Antibody recognition of NADH dehydrogenase assembly factor 3

The target is NADH dehydrogenase [ubiquinone] 1 alpha subcomplex assembly factor 3 from Glomeromycetes fungi, possibly a single domain of it. The site is a helix with its neighbouring strands and loops, and the binder is an antibody Fv.

Target sequence: MASAFHNMFDDSATRSVTLVKQIRDDGFLLSSNVRLFGPVILLNGDVFLWDVPQNSKLSDEWNVDFMKIFEVIVPKPELLIVGTGKSIVPIAPKIRQYIHKLGMQIEILDTKNASSTFNVLTEEGRRVAAALLPLKPTSARTGKAL

Starting design: VH: QVQLQESGPGLVKPSETLSLTCTVSGFSDSIYGDHWVRQAPGKGLEWLGVIVLDDYTHYNTPFTSRLTISVDTSKNQFSLKLSSVTAADTAVYYCARRQLRRGLHWGQGTLVTVSS VL: EIVLTQSPDFQSVTPKEKVTITCRASQSKYSVFHWYQQKPDQSPKLLIKHATELASGIPSRFSGSGSGTDFTLTINSLEAEDAATYYCQQTYGGPITFGQGTKLEIK

Here is the predicted structure of the unmutated complex.
Amino acid sequence: MASAFHNMFDDSATRSVTLVKQIRDDGFLLSSNVRLFGPVILLNGDVFLWDVPQNSKLSDEWNVDFMKIFEVIVPKPELLIVGTGKSIVPIAPKIRQYIHKLGMQIEILDTKNASSTFNVLTEEGRRVAAALLPLKPTSARTGKAL
Amino acid sequence: QVQLQESGPGLVKPSETLSLTCTVSGFSDSIYGDHWVRQAPGKGLEWLGVIVLDDYTHYNTPFTSRLTISVDTSKNQFSLKLSSVTAADTAVYYCARRQLRRGLHWGQGTLVTVSS
Amino acid sequence: EIVLTQSPDFQSVTPKEKVTITCRASQSKYSVFHWYQQKPDQSPKLLIKHATELASGIPSRFSGSGSGTDFTLTINSLEAEDAATYYCQQTYGGPITFGQGTKLEIK
Repeated sequence: MASAFHNMFDDSATRSVTLVKQIRDDGFLLSSNVRLFGPVILLNGDVFLWDVPQNSKLSDEWNVDFMKIFEVIVPKPELLIVGTGKSIVPIAPKIRQYIHKLGMQIEILDTKNASSTFNVLTEEGRRVAAALLPLKPTSARTGKAL
Repeated sequence: QVQLQESGPGLVKPSETLSLTCTVSGFSDSIYGDHWVRQAPGKGLEWLGVIVLDDYTHYNTPFTSRLTISVDTSKNQFSLKLSSVTAADTAVYYCARRQLRRGLHWGQGTLVTVSS
Repeated sequence: EIVLTQSPDFQSVTPKEKVTITCRASQSKYSVFHWYQQKPDQSPKLLIKHATELASGIPSRFSGSGSGTDFTLTINSLEAEDAATYYCQQTYGGPITFGQGTKLEIK
């Protein structure tokens, strides 16, 4: 009963998930048809605007304060996927250390690869979060190019 | 409920381009991933590549110089082009679409023979 | 790049016996892991999803176990119709890796 019933619901179920539907230069279109400008965090089915520096020196500009949402969220994702824009850009080692201390793993990818990985793992039921920069620097507050 | 059907020529001459189209019935966005997989006679499954988000592709390393995967969302189709084929490219070619929490949903496959 | 190595490559089995097929990943990487069954002249059929969950319509004699780098497919009481080739598969993002396959035949 439970096994067959679960398989049937799992095979045909529409779970409420939020995925990246399209990557735009200035932001993202989500599977909910919500369009967002600038960096975003996808976490536990929700989306948050993420007001972070977007230059090529993220290792100098990012600090743990930009990751504090992960300290308070329950349940914690098992993996944080970071999309650094058009190409992979290093982040400060202290941010990796901070995320690891929260019991999470972190992967740094370009934004297209990050979005695809987030979508696949999310749709397969894994607890994953994404923190994504757009392809071109864009203000999360104004939606305008930086 | 998703159905996939491969179409294209069954015979291709060496050095030419193998071209296949997968037609998908049922509504499903390519954000879940559209794949090509092949199987040479008597051999195992060989993943060729995927297209996600309508324009983001990953190709298996041996095929990066010869393989193009594209999508036509208006026709709910995605396509394979493999250039400069040889007899080693003779195989059954499968298209597959990833479904939410169901892994890959496979087409029936189509045999493509590379021969003079 | 993750490599999946199945064992054994081939096994000839008496009906009603228990069959175990293993799949080892070269590294562990928050991947999604599936098992597929392929009968001659047919496309692969999803058998076990997420390492342990039976796919729709699959008999309960099939089960999957494992995590990390070591995964196992078990057929508790082999039926004649189970003669097929079995593939493990993993994906982390878009790319997919298949094991080389395990062919089961009936004695």

Antibody residues carry H: for the heavy chain or L: for the light chain and are numbered sequentially along each. Target residues have no prefix. Every structure and binding effect here is computed, not measured.

In the starting model, H:Y56 lies against K112 and N113 at one end of the helix, while H:R98 forms salt bridges with E123 and E124 at the other. H:I31 and L:Y30 cover the flanks, at K21 and L79 respectively. Each trial modifies the baseline, the best design so far, and is compared with it.

Predicted affinity following L:G93H turns out lower. The glycine, in CDR-L3, only grazes T117 and V120. A histidine ring may not fit so near the helix, but the variant cannot be placed reliably, so its contacts are unknown. Glycine stays.

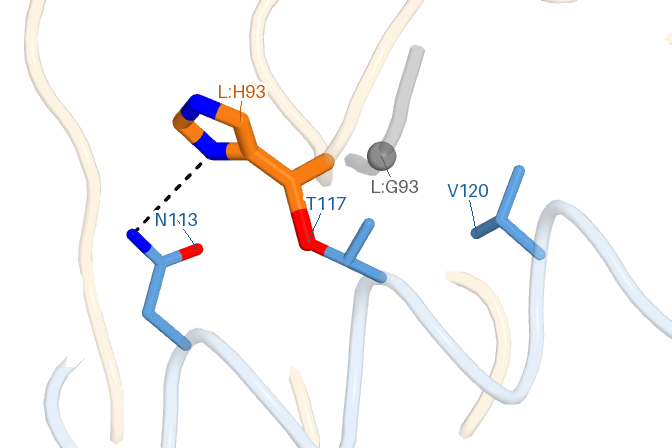
L:G93H near N113, T117 and V120, with the old residue gray, the new one orange and target residues blue. Each close-up shows one of several predicted models, with close polar atoms joined by dashes; the text counts only contacts that most of the models share.

The variant with L:S31W and L:E53G probably binds about as strongly as the baseline. Serine and tryptophan both hydrogen-bond to R126 through their backbone, and neither residue at L:53 has a stable contact. Elsewhere, L:K29 gains a salt bridge with E107 and L:H34 a hydrogen bond to E124, while H:R101 loses its bond to the E124 backbone. These shifts may offset each other. Neither mutation is kept.

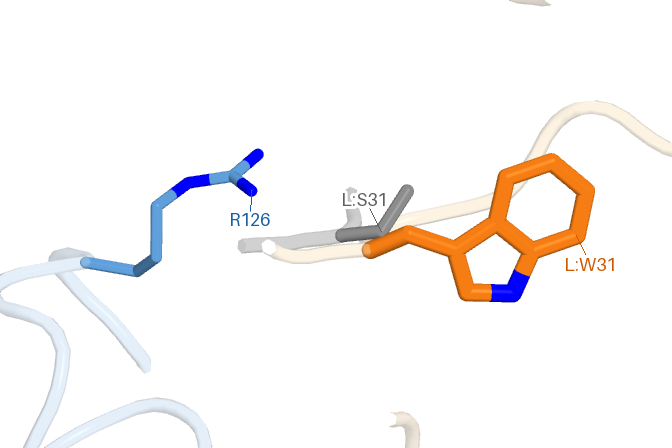
L:S31W beside target residue R126.

Introducing H:Y32L and L:V32I is expected to raise binding. In CDR-H1, tyrosine rests on L19 and E123, whereas leucine meets N119 and E123. In CDR-L1, valine contacts only E124, while the longer isoleucine also reaches V120 and L121. Better coverage of this nonpolar part of the helix may outweigh the loss of a backbone-to-backbone hydrogen bond between H:R101 and E123. Neither mutation can be credited alone, and both enter the baseline.

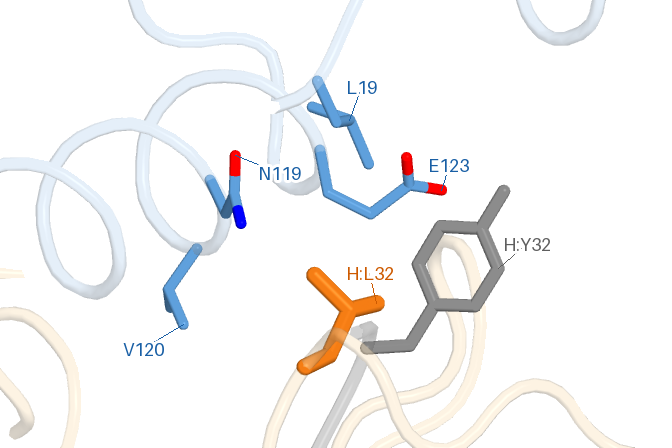
H:Y32L with target residues L19, N119, V120 and E123.

H:R98F, within CDR-H3, disfavors binding in the model. Arginine lies against V120 and forms a salt bridge with E124. Phenylalanine touches both but cannot pair with the carboxylate, a likely reason for the decline. A hydrogen bond from the H:R101 backbone to E123 also disappears, as does the contact of L:Y92 with L121. Arginine is retained.

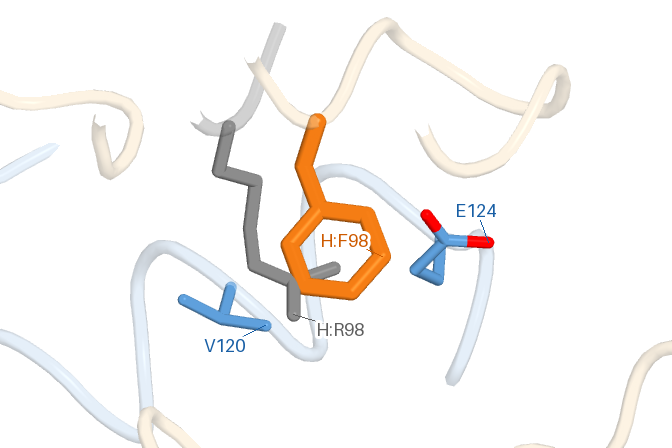
H:R98F with target residues V120 and E124.

For H:I31V, the computed verdict is an impaired binder. Isoleucine packs against K21, whereas valine, one carbon shorter, merely brushes V20, K21 and N119. The extra reach apparently matters, perhaps for meeting the hydrocarbon stem of the lysine. The baseline keeps isoleucine.

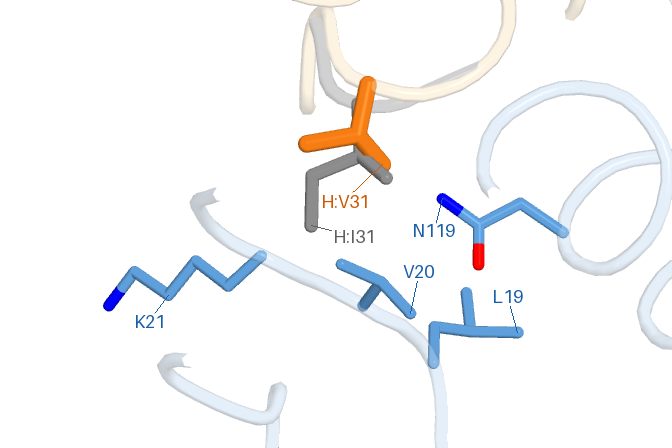
H:I31V among target residues L19, V20, K21 and N119.

Modelled affinity following H:L32I and H:D55H is far lower. In the baseline, the leucine sits against N119 and E123, and the CDR-H2 aspartate forms a salt bridge with K112. The variant has no dependable bound arrangement. Branching nearer the backbone could spoil the fit at H:32, and histidine removes the charge that complements K112, but the two effects cannot be separated. Both mutations are dropped.

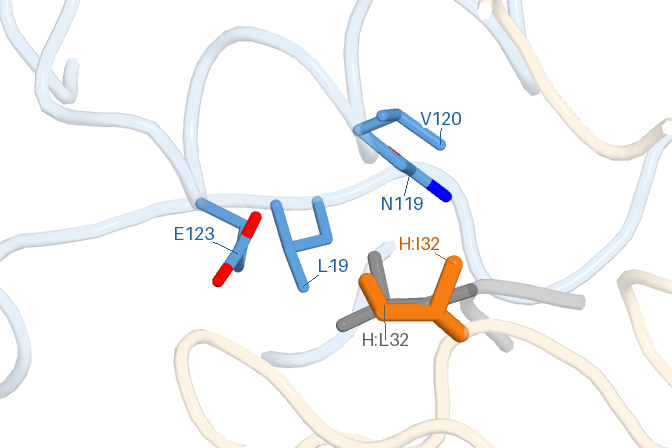
H:L32I with target residues L19, N119, V120 and E123.

The L:E53D variant is predicted to bind about as strongly as the baseline. Neither acid makes a lasting target contact from this CDR-L2 position, so shortening the side chain presumably has little to disturb. Glutamate remains.

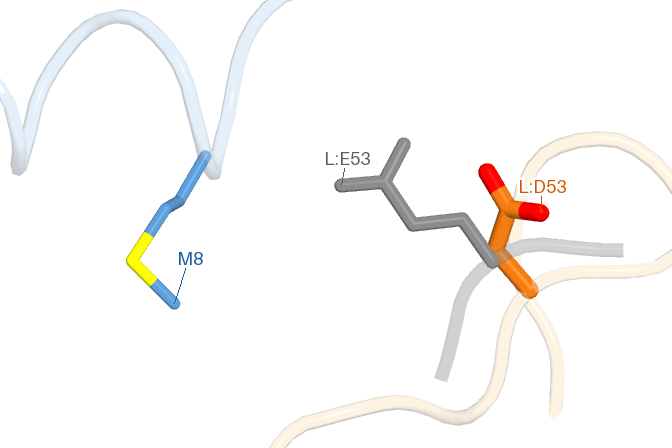
L:E53D and target residue M8.

Introducing H:L53F is predicted to strengthen binding. Leucine at this CDR-H2 position reaches only I23. Phenylalanine keeps that contact and adds V20 and K21 on the flank, along with S115 and S116 on the helix. Its broad, flat ring appears to span the two segments, covering surface that leucine leaves open. The mutation joins the baseline.

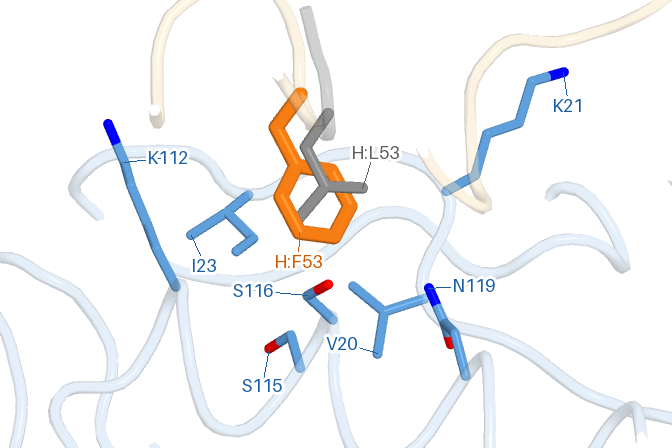
H:L53F amid target residues including V20, K21, I23, S115 and S116.

Within CDR-H3, H:Q99T has a roughly neutral influence on computed binding. Both glutamine and threonine only skim E123. H:R98 gains a salt bridge with E123 and H:L100 gains packing against V17 and L19, but H:I31 loses its hold on L19 and K21. The exchange seems to bring no net benefit, and the baseline stands.

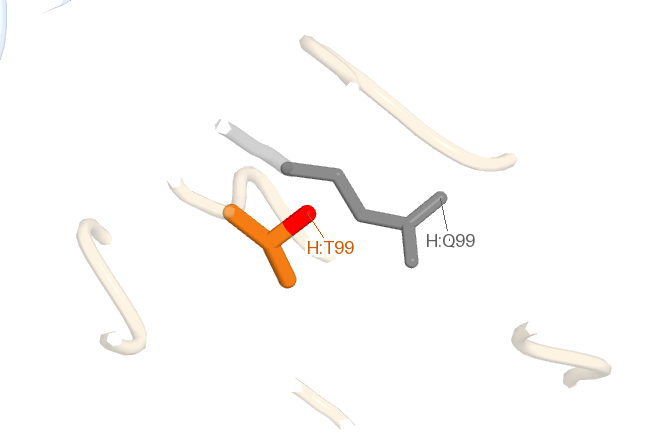
H:Q99T, with no target residue near enough to be drawn.

The prediction for H:D34I is a weaker binder. Neither aspartate nor isoleucine steadily engages the target, so the contacts do not explain the result. An effect on the shape of CDR-H1 is possible. Aspartate is kept.

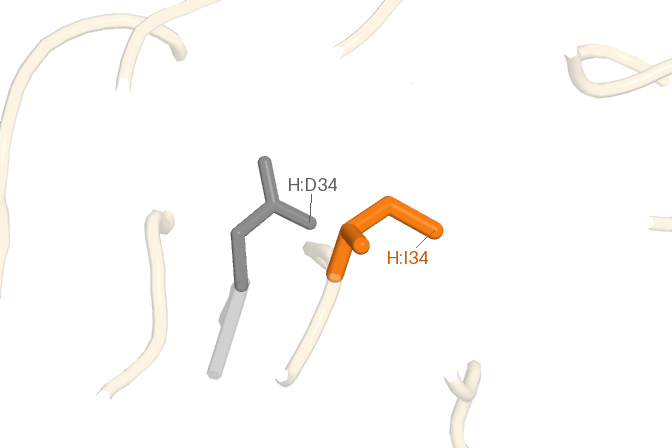
H:D34I, with no target residue within drawing distance.

Computed affinity following H:L100P turns out higher. Leucine contacts T14 and E123, while proline retains only E123, and the neighbouring H:R101 loses its backbone hydrogen bond to that glutamate. Contacts therefore do not account for the gain. Proline restricts backbone rotation and may hold CDR-H3 in a shape suited to the helix. It is carried forward.

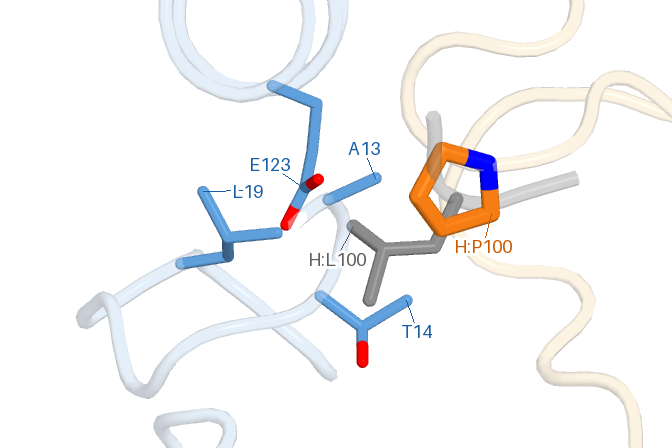
H:L100P with target residues A13, T14, L19 and E123.

The variant carrying H:F53T and H:Y56D is expected to bind far less strongly. Threonine keeps none of the phenylalanine's packing across flank and helix. Aspartate still touches K112, but gives up the tyrosine's contact with N113 and its hydrogen bond to D110, whose charge may also repel the new acid. H:H58 picks up N113. Losing both aromatic surfaces plausibly explains the fall, although the share of each is unknown. Neither mutation is adopted.

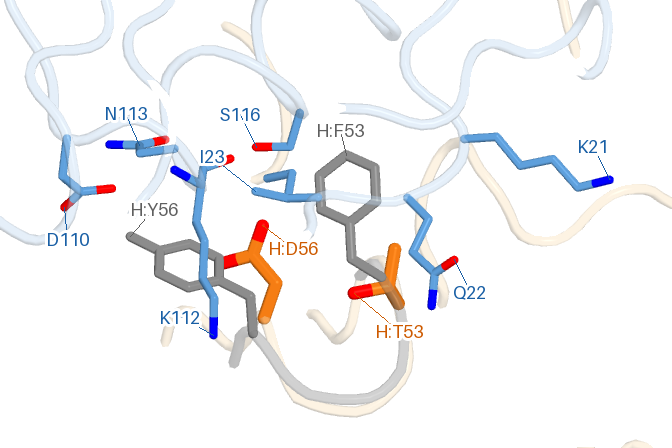
H:F53T and H:Y56D with target residues including K21, I23, D110, K112, N113 and S116.

Introducing H:G103Y lowers predicted binding. Tyrosine, like glycine, makes only glancing contact with E124, and H:R98 no longer rests on V120. The added bulk may disturb CDR-H3 without supplying useful packing of its own. Glycine stays in the baseline.

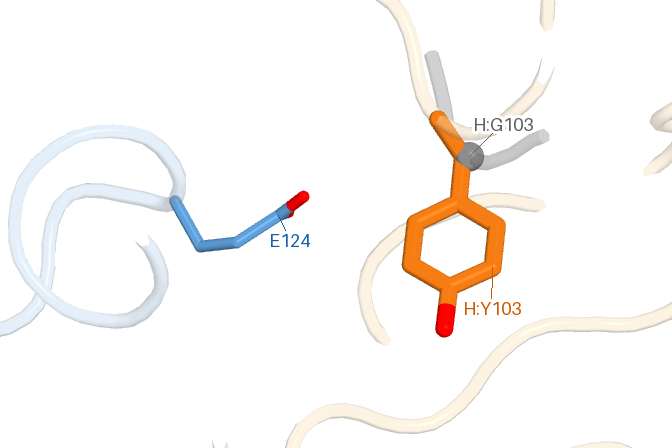
H:G103Y beside target residue E124.

Together, H:L32W and L:Y92T have little influence on modelled binding. Tryptophan preserves the leucine's contacts with N119, V120 and E123 and adds L19, which H:I31 gives up. In CDR-L3, tyrosine lies against E107, T117 and L121, while threonine scarcely reaches T117 and L121. A gain on one chain may balance a loss on the other, or both changes may matter little. The pair is set aside.

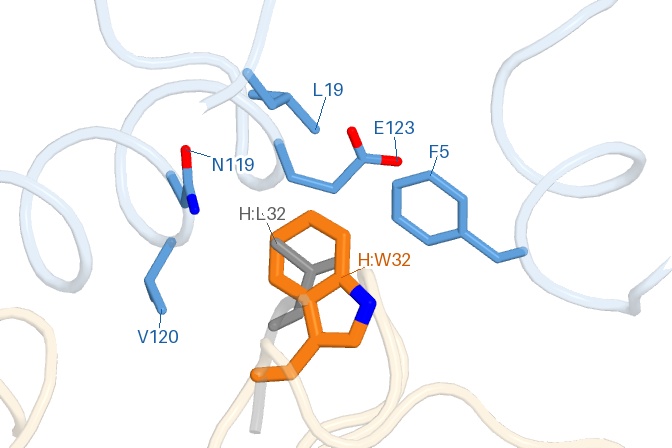
H:L32W with target residues F5, L19, N119, V120 and E123.

For H:R101N, the predicted verdict is a roughly equivalent binder. Arginine lightly touches E123, E124 and G125, and asparagine is similarly loose against D10, S12, E123 and E124. The H:I31 backbone gains a hydrogen bond to N119. Positive charge at H:101 seems dispensable despite the nearby acids, and the baseline is unchanged.

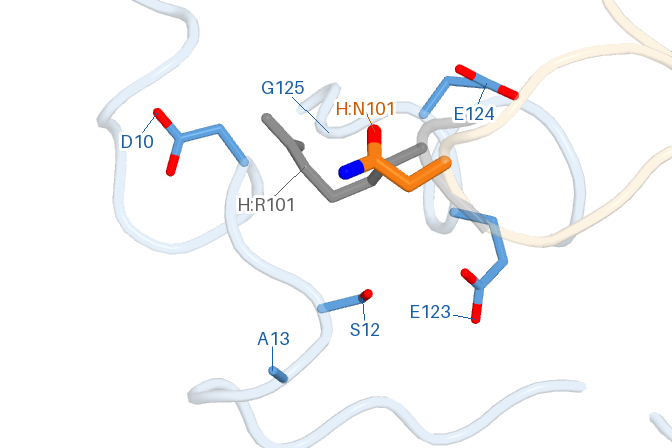
H:R101N with target residues including D10, S12, E123, E124 and G125.

The best design overall carries H:Y32L, H:L53F, H:L100P and L:V32I. It is predicted to bind far better than the start, and its interface is modelled with confidence.

Final design: VH: QVQLQESGPGLVKPSETLSLTCTVSGFSDSILGDHWVRQAPGKGLEWLGVIVFDDYTHYNTPFTSRLTISVDTSKNQFSLKLSSVTAADTAVYYCARRQPRRGLHWGQGTLVTVSS VL: EIVLTQSPDFQSVTPKEKVTITCRASQSKYSIFHWYQQKPDQSPKLLIKHATELASGIPSRFSGSGSGTDFTLTINSLEAEDAATYYCQQTYGGPITFGQGTKLEIK

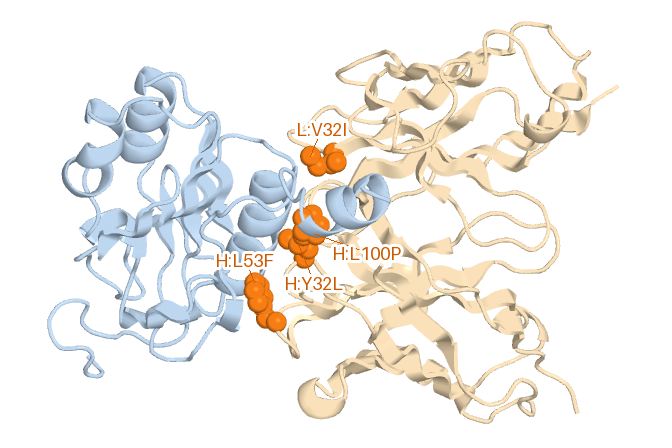
The final complex, with the target pale blue, the antibody pale orange and side chains that differ from the start as orange spheres.

Against this target, the predictions favor nonpolar packing along the helix and its flanks, supported by polar pairings. CDR-H2 does best with phenylalanine at H:53, spanning from I23 to S116, alongside a tyrosine at H:56 that bonds to D110 and an acid at H:55 facing K112. Isoleucine is preferred to valine at H:31. Leucine at H:32 and isoleucine at L:32, favored as a pair, cover the helix between N119 and E124. CDR-H3 favors arginine at H:98, although its final contact is packing against V120, and proline at H:100. On the light chain, L:Y30 and L:Y92 add aromatic packing, while L:K29, L:H50 and the L:S31 backbone engage E107, E124 and R126 respectively.

The models tolerate the substitutions tried at L:31, L:53, H:99 and H:101. They argue against bulky replacements for H:G103 and L:G93, isoleucine at H:34, combining H:L32I with H:D55H, and exchanging the aromatic rings at H:53 and H:56 together for small polar side chains.